Designing a minibinder for the NUDIX hydrolase YjhB

How can a small protein grip a surface where a strand edge and oily side chains lie among charged ones? It has to bury the hydrocarbon while replacing the hydrogen bonds that polar groups make with water. That is the problem posed by this site on ADP-ribose pyrophosphatase YjhB, a NUDIX-family protein from Marinilabiliaceae. All structures and binding outcomes here are computed, and none is measured.

Target: MYKIFFKERVLLLTNQIDSVLTPDFSAIHKLGSEGELKKFIQDFLSHESHKEAYIYHHNEVELFRRLKKHFKYIPAAGGLVWDRNKKKFLGLHRRGCNDLPKGKLEKGETFETAAIREVSEECNIGHLQILRPLKSTFHIYHLNNLPILKETKWFEMIYHGEKAPSPQKEEDINQVKWIGPENIESFLENTYPSIKDLIKISFDNFAKFKI

Starting 70-residue minibinder: MSDDDDAGVYFDENGNYLFKNPEALSPKIKEEVNKLVKEYFKKNGDDDDDEAFFKLAKTVSKVVKKAKKK

Modelled complex:
């Protein structure tokens, strides 16, 4: 299943409507022609009443491939970075919102290389080890009326260094800190829906921070 | 073609299933509609049976209209 966020709204691509559909759904499209798909996407983007919209197809990968053609695609990468004891993860505050370290791929980069670079730059740390890939997050925004689909590939990492993480001097990041059981609730209160979803999916039991 | 005279639930020419003014529906009606739609997809996922989809749309429309009458 793909969850594609547009602000607080979600577009779900799924072959499992019978198990995932909520009573608050706003629209369902059974995948048909390219013209029908284009119109459904336009209706979703232009109507705020579509809080939770669904597209059904038996092949979710093919559905995503077809959907992607209606957007400018921007690849990005980031890290869910554990401290040495794997008890806290690295969070940051950027432009009034809590976030994880991430950024766009540069020309010729792999997703893995981009993820390490973005964590290192934004948090002023080295000694990062990728443990495994995580699921991607997806969100939509407009740039000069052009619909953008941004995919962020996430990597679970561990920080082996001793240097305290600190914000990059550029104006976008004003705080970097370790997030654990004592501050996870406040972190999640002021973050993006895609980040809430990533954290929920990445824990076998999201209650690990509840005693 | 969209029909703006029908408040609530309608079926458009593109096979879209849309709520107009969804906050007017009670939680219980939303749950009933959710159940009907889930049953449709469980039985008819990739099937090209347009009659089953039209029956779903009509059934949902009746449920919503009945709820608005009290």
């Amino acid at each position: 299943m793909y969850k594609i966020f547009f602000k607080e709204r979600v577009l779900l691509l799924t072959n499992q409507i019978d198990s995932v559909l909520t009573p608050d759904f706003s629209a369902i499209h059974k995948l048909g022609s390219e013209g029908e798909l284009k119109k459904f996407i336009q209706d979703f983007l232009s109507h705020e009443s579509h809080k939770e919209a669904y597209i059904y197809h038996h092949n979710e990968v093919e559905l995503f491939r077809r959907l992607k053609k209606h957007f400018k695609y921007i690849p990005a990468a980031g890290g869910l970075v554990w401290d040495r004891n794997k008890k806290k993860f690295l969070g940051l505050h950027r432009r009034g919102c809590n976030d994880l370290p991430k950024g766009k791929l540069e020309k010729g980069e792999t997703f893995e290389t981009a993820a390490i670079r973005e964590v290192s730059e934004e948090c002023n740390i080295g000694h990062l080890q990728i443990l495994r890939p995580l699921k991607s997050t997806f969100h939509i925004y407009h740039l000069n009326n052009l619909p953008i689909l941004k995919e962020t590939k996430w990597f679970e990492m561990i920080y082996h260094g001793e240097k305290a993480p600190s914000p990059q001097k550029e104006e976008d990041i004003n705080q970097v800190k370790w997030i654990g059981p004592e501050n996870i609730e406040s972190f999640l209160e002021n973050t993006y829906p895609s980040i809430k979803d990533l954290i929920k999916i990445s824990f076998d039991n999201f209650a690990k921070f509840k005693i | 073609m969209s029909d703006d005279d029908d408040a609530g639930v309608y079926f458009d020419e593109n096979g879209n299933y849309l709520f107009k003014n969804p906050e007017a529906l009670s939680p219980k009606i939303k749950e009933e509609v959710n159940k009907l739609v889930k049953e449709y997809f469980k039985k008819n996922g990739d099937d090209d049976d347009d009659e089953a989809f039209f029956k779903l749309a009509k059934t949902v429309s009746k449920v919503v209209k009945k709820a608005k009458k009290k």

Every mutation is in the binder. Each mutant is compared with its parent, the best design up to that point.

1. Q: Binder Phe19, on the second strand, touches target Phe25 and Ser26, and Lys42, on the first helix, touches target Asp18. Would you expect Phe19 to Trp with Lys42 to Trp to destabilise the complex?

A: No, predicted stability stays about the same, so the parent stands. Trp19 adds a hydrogen bond to the Phe25 backbone and Trp42 still reaches Asp18, but losses elsewhere may cancel any gain.

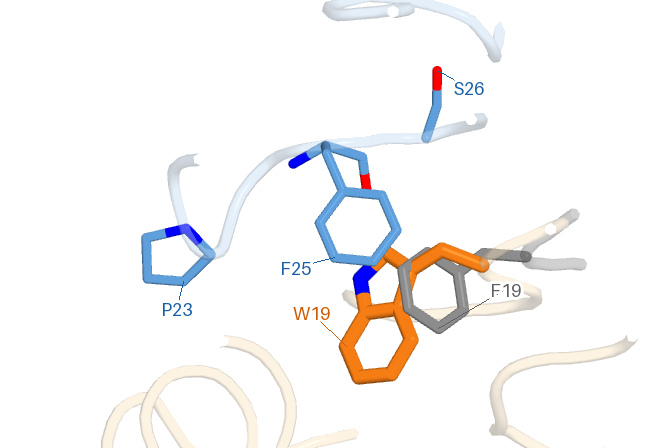
Phe19 to Trp beside target Pro23, Phe25 and Ser26, with the old side chain gray, the new one orange and the target blue. Only one of the repeated predictions is pictured each time, with dashes for its possible hydrogen bonds; the text counts only contacts that most of the models share.

2. Q: Binder Tyr17, on the second strand, rests against target Phe25 and pairs its backbone with Ile28. How is the favourability of binding affected by Tyr17 to Leu?

A: It goes up greatly in the prediction, and this mutant becomes the parent. Leucine keeps those contacts and also nestles against Ile28. A compact aliphatic side chain probably fits between these hydrophobic residues better than a ring.

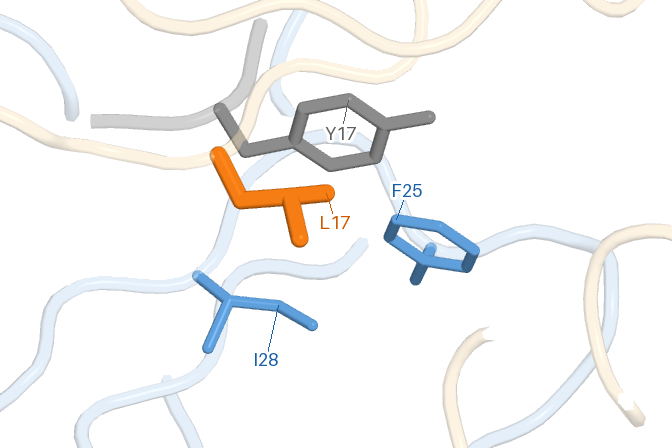
Tyr17 to Leu with target Phe25 and Ile28.

3. Q: Binder Asn34, on the first helix, touches target Leu21, Thr22 and Pro23 and hydrogen-bonds to the Leu21 backbone. Phe19 meets Phe25 and Ser26, while loop residue Ala7 has no lasting partner. If the binder carried Ala7 to Pro, Phe19 to Leu and Asn34 to Ala, would binding get stronger?

A: No, it is predicted to weaken, and the parent stays. Pro7 remains off the interface and Leu19 keeps its partners, but Ala34 reaches only Pro23. The lost hydrogen bond is a plausible cost.

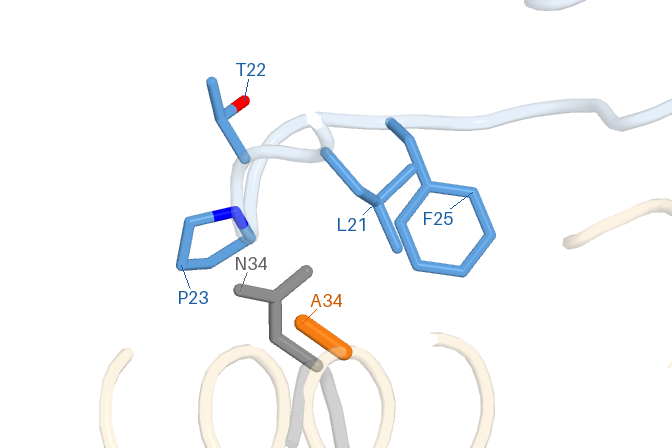
Asn34 to Ala with target Leu21, Thr22, Pro23 and Phe25.

4. Q: Binder Asn16, on the second strand, hydrogen-bonds to target His29 and touches Phe40. I only have budget for improvements. Does Asn16 to Thr, with Phe19 to Leu and Asn34 to Ala, qualify?

A: It doesn't; predicted binding is flat. Thr16 keeps both partners, Ala34 again loses its hydrogen bond, and binder Asn14 gains a backbone hydrogen bond with His29. Threonine's liking for strands may compensate.

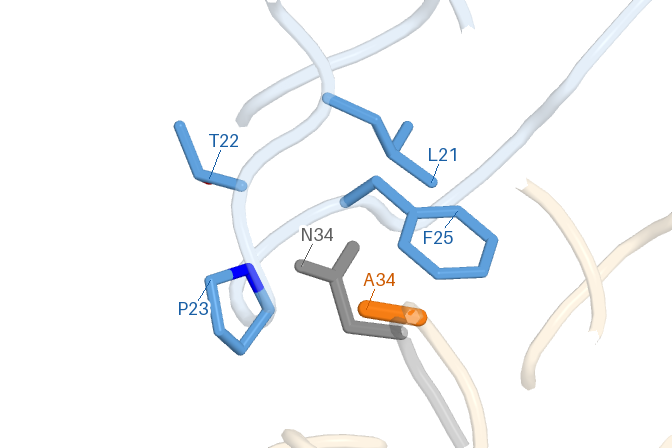
Asn34 to Ala beside target Leu21, Thr22, Pro23 and Phe25.

5. Q: Binder Lys42 touches target Asp18, and the backbone of loop residue Gly45 hydrogen-bonds to target Lys30. Would you expect Lys42 to Asn with Gly45 to Pro to destabilise the complex?

A: Yes, the model indicates so, and the parent stays. Asn42 only grazes Asp18, and the backbone bond from position 45 switches to target Tyr56. Rigid proline may reshape the loop, though either mutation could be responsible.

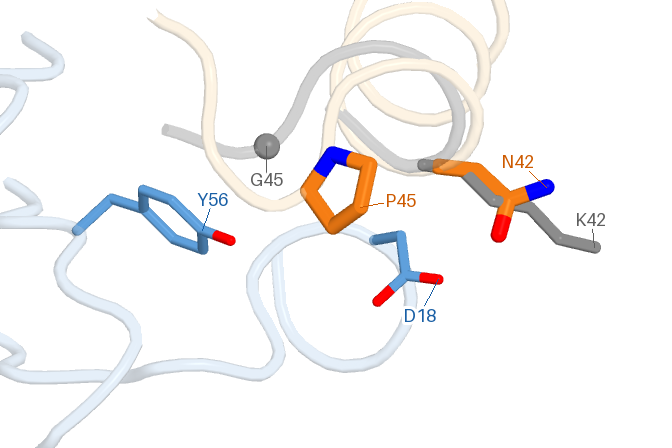
Gly45 to Pro and Lys42 to Asn with target Asp18 and Tyr56.

6. Q: Binder Glu31, on the first helix, touches target Pro23, while Phe19 meets Phe25 and Ser26 and Lys42 meets Asp18. How is binding affected by Phe19 to Leu, Glu31 to Ser and Lys42 to Ile?

A: Its computed favourability goes down, so none is kept. Ile42 still reaches Asp18, but Ser31 loses Pro23 and Leu19 keeps only its backbone bond with Ser26 and its contact with Phe25. Thinner packing along this target loop may explain the decline.

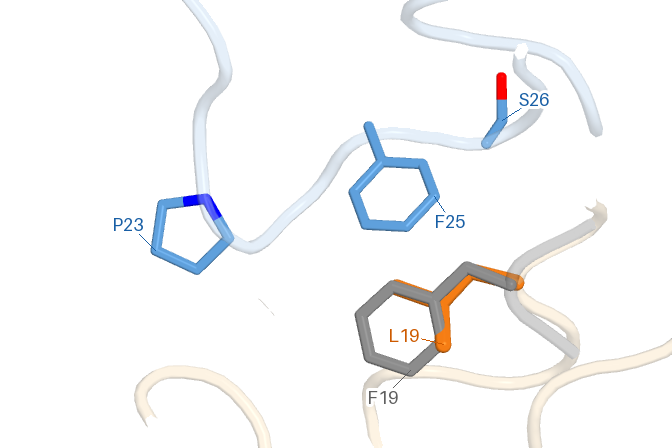
Phe19 to Leu with target Pro23, Phe25 and Ser26.

7. Q: Binder Phe19 and Asn34 together contact the target loop from Leu21 to Ser26. If the binder carried just Phe19 to Leu and Asn34 to Ala, would binding get stronger?

A: No, it is expected to weaken, and the parent stays. Leu19 keeps its partners, while Ala34 loses Leu21 and Thr22. Mutant 3 therefore did not need Pro7 to decline, and Thr16 apparently offset this pair in mutant 4.

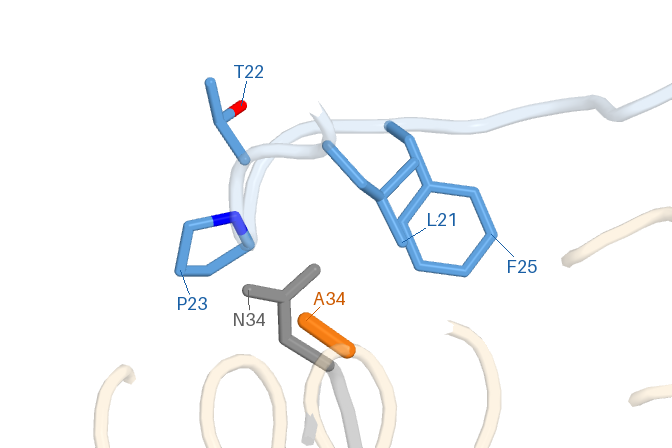
Asn34 to Ala near target Leu21, Thr22, Pro23 and Phe25.

8. Q: On the binder's second strand, Leu18 touches target Ala27 and Lys20 has no lasting partner. On a budget for improvements only, does Leu18 to Ile with Lys20 to Asn qualify?

A: It qualifies; predicted binding goes up, and this becomes the parent. Ile18 reaches target His50 as well as Ala27, while Asn20 stays free. Beta-branched isoleucine may steady the strand, but the two mutations cannot be separated.

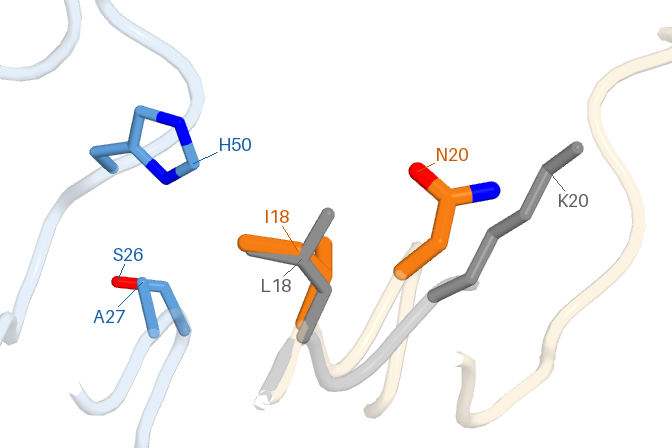
Leu18 to Ile and Lys20 to Asn with target Ser26, Ala27 and His50.

9. Q: Binder Tyr40, on the first helix, hydrogen-bonds to target Lys30. In the binder's loops, Asp46 hydrogen-bonds to and rests on target Tyr56, and Glu23 skims Lys51. Would you expect Glu23 to Asp, Tyr40 to Trp and Asp46 to Asn to destabilise the complex?

A: Yes, it is predicted to be destabilised, so the parent stands. Asp23 lies near target Asp24, Trp40 touches Lys30 without hydrogen-bonding, and Asn46 retains only its hydrogen bond to Tyr56. Repulsion between the aspartates may contribute.

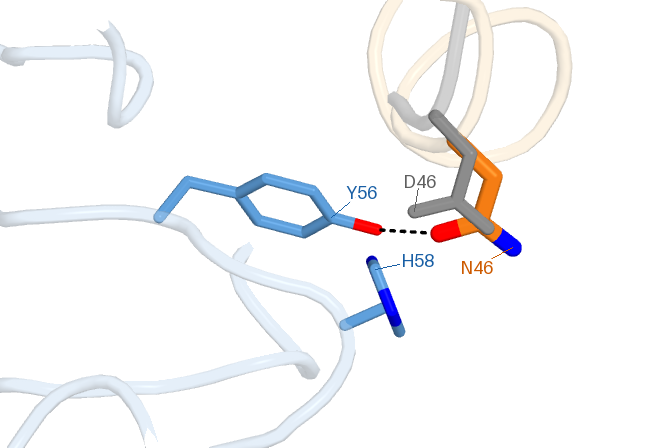
Asp46 to Asn with target Tyr56 and His58.

10. Q: Binder loop residue Asn14 touches target Lys39, Ile18 meets Ala27 and His50, and Asn34 now hydrogen-bonds to the Leu21 and Thr22 backbones. How is binding affected by Asn14 to Tyr, Ile18 to Leu and Asn34 to Tyr?

A: Predicted favourability drops sharply, and the parent stays. Tyr14 adds Glu36, Leu18 loses His50, and Tyr34 spreads from Leu21 to Phe25. The salt bridge from binder Lys30 to target Asp24 disappears, so the added bulk may displace the helix.

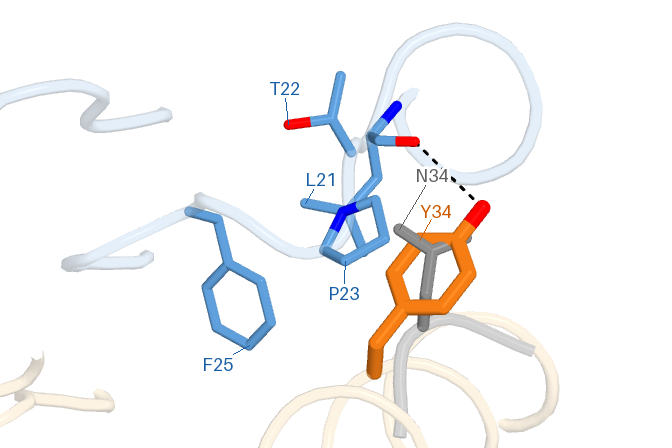
Asn34 to Tyr with target Leu21, Thr22, Pro23 and Phe25.

11. Q: Binder Asn14 lies against target Lys39. If the binder carried Asn14 to Lys, would binding get stronger?

A: No, the model has it weakening, so Asn14 stays. Lysine still touches Lys39, and the neighbouring positive charges probably repel.

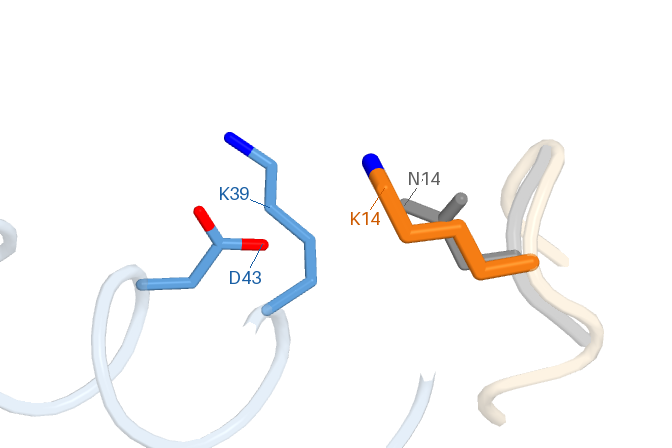
Asn14 to Lys with target Lys39 and Asp43.

12. Q: Binder Asn34 hydrogen-bonds to the target backbone at Leu21 and Thr22 and touches Pro23. If I can only afford improvements, does Asn34 to Ala alone qualify?

A: It doesn't; predicted binding goes down. Alanine keeps Pro23 but has no amide to satisfy the loop backbone, which likely costs binding in this parent.

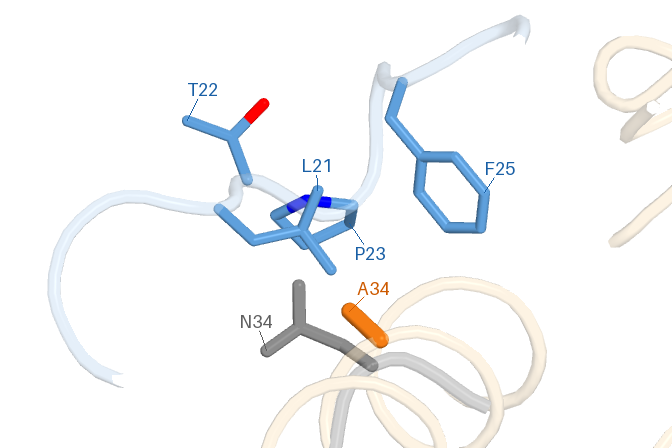
Asn34 to Ala next to target Leu21, Thr22, Pro23 and Phe25.

13. Q: Binder Phe41, on the first helix, sits against target Ile17, Ile28, Lys30 and Tyr56. Phe53, on the second helix, touches target Lys30, and Asn34 bonds to the target loop. Would you expect Asn34 to Ala, Phe41 to Trp and Phe53 to Asp to destabilise the complex?

A: No, it is predicted to be stabilised, and all three pass into the new parent. Ala34 touches only Pro23, Trp41 keeps the same partners, and Asp53 leaves the interface. Since Ala34 alone is unfavourable, the gain presumably involves the others: the larger ring may fill the patch better, or the acid may suit the nearby lysine.

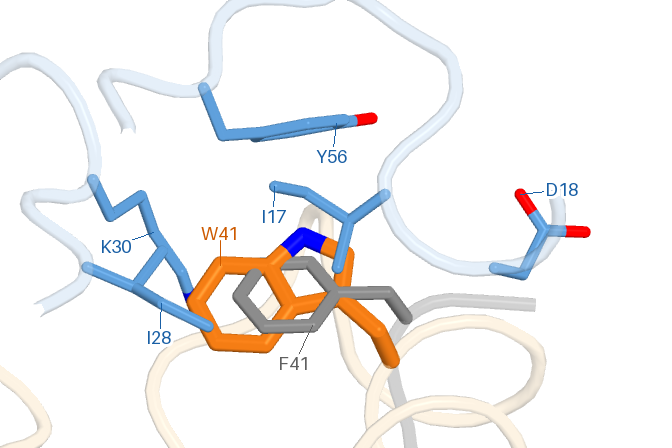
Phe41 to Trp with target Ile17, Asp18, Ile28, Lys30 and Tyr56.

14. Q: Binder Leu17 touches target Phe25 and pairs its backbone with Ile28. How is binding affected by Leu17 to Phe?

A: Computed favourability falls steeply, so leucine stays. Phenylalanine keeps these contacts and even adds packing with Ile28, so contacts alone do not explain it. With both Tyr and Phe faring poorly, the space probably suits rings badly.

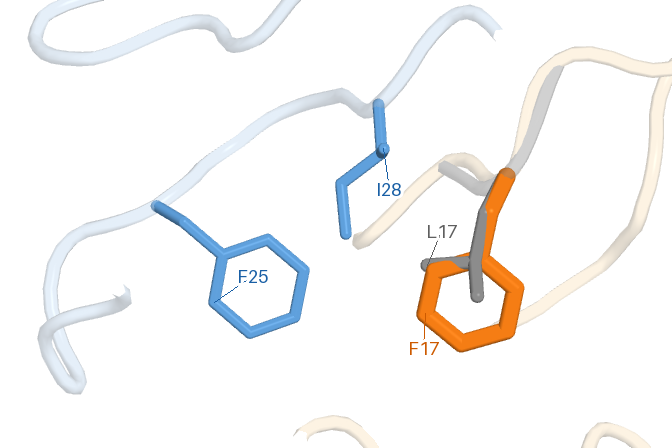
Leu17 to Phe with target Phe25 and Ile28.

15. Q: Binder Lys65, on the second helix, has no lasting target contact. If the binder carried Lys65 to Glu, would binding get stronger?

A: No, predicted binding stays about the same, and the parent stands. Glutamate is also away from the target, probably too far for the charge reversal to matter.

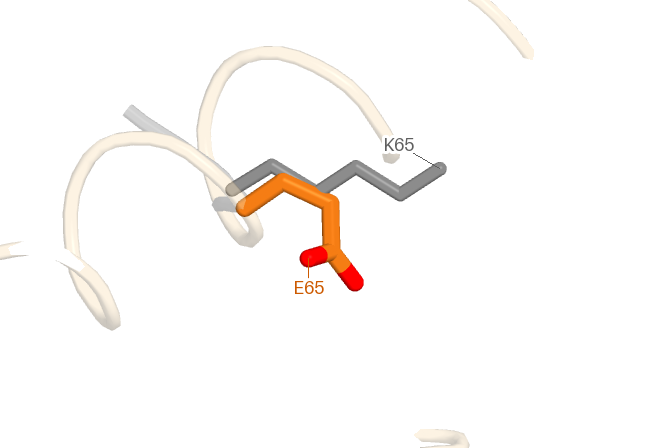
Lys65 to Glu, with no target residue close enough to be drawn.

16. Q: Binder Phe11, on the first strand, has no lasting partner, Asn14 now touches target Glu36, and Trp41 covers the patch around Ile28. On my improvements-only budget, does Phe11 to Trp with Asn14 to Lys and Trp41 to Phe qualify?

A: It doesn't; modelled binding is flat. Trp11 reaches target Lys30, Lys14 meets Lys39, and Phe41 keeps the same partners. New contacts may offset any repulsion, and tryptophan at 41 seems dispensable in this combination.

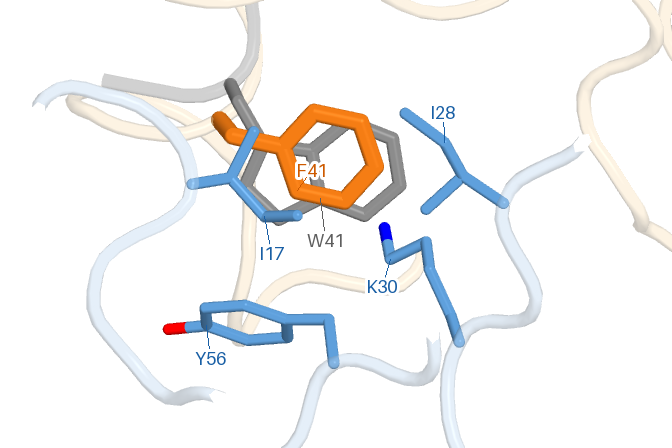
Trp41 to Phe with target Ile17, Ile28, Lys30 and Tyr56.

17. Q: Binder Lys30, on the first helix, touches target Pro23 and forms a salt bridge with Asp24. Gly45 bonds through its backbone to target Lys30, and Asp46 hydrogen-bonds to Tyr56. Would you expect Lys30 to Phe, Gly45 to Val and Asp46 to Leu to destabilise the complex?

A: Yes, severely in the prediction, so none is kept. Phe30 retains Pro23 but loses the salt bridge, Val45 keeps its bond and adds Tyr56, and Leu46 loses contact. The new packing probably cannot replace the polar interactions.

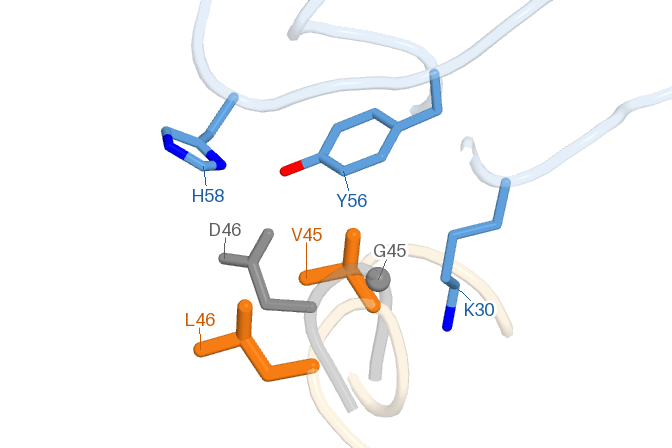
Gly45 to Val and Asp46 to Leu with target Lys30, Tyr56 and His58.

The best design overall is mutant 13, which is predicted to bind far better than the start. It carries Tyr17 to Leu, Leu18 to Ile, Lys20 to Asn, Asn34 to Ala, Phe41 to Trp and Phe53 to Asp.

Final sequence: MSDDDDAGVYFDENGNLIFNNPEALSPKIKEEVAKLVKEYWKKNGDDDDDEADFKLAKTVSKVVKKAKKK

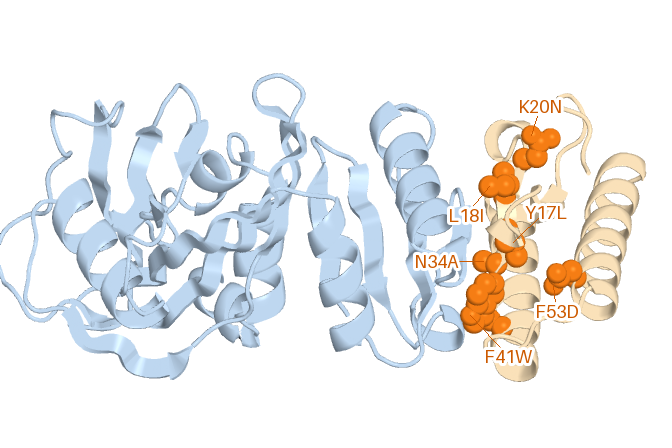
The whole final complex, with the target pale blue, the binder pale orange and side chains that differ from the start as orange spheres.

The predictions favour a binder strand that pairs with target Ser26 and Ile28, with leucine at binder position 17, a hydrophobic residue at 19 and a hydrogen-bonding one at 16 for His29. Ile18 with Asn20 is favoured as a pair. Along the helix, Val33 and Val37 cover target Phe25, and an aromatic at 41 covers Ile17, Ile28 and Tyr56.

Around this core, the predictions favour keeping binder Lys30 opposite target Asp24, and the Gly45 to Asp47 loop against target Lys30 and Tyr56. Position 34 prefers asparagine to alanine as a lone choice, though alanine is tolerated alongside Trp41 and Asp53. They count against rings at 17, lysine alone at 14, and combinations that bring like charges together or trade the polar contacts for hydrophobic bulk.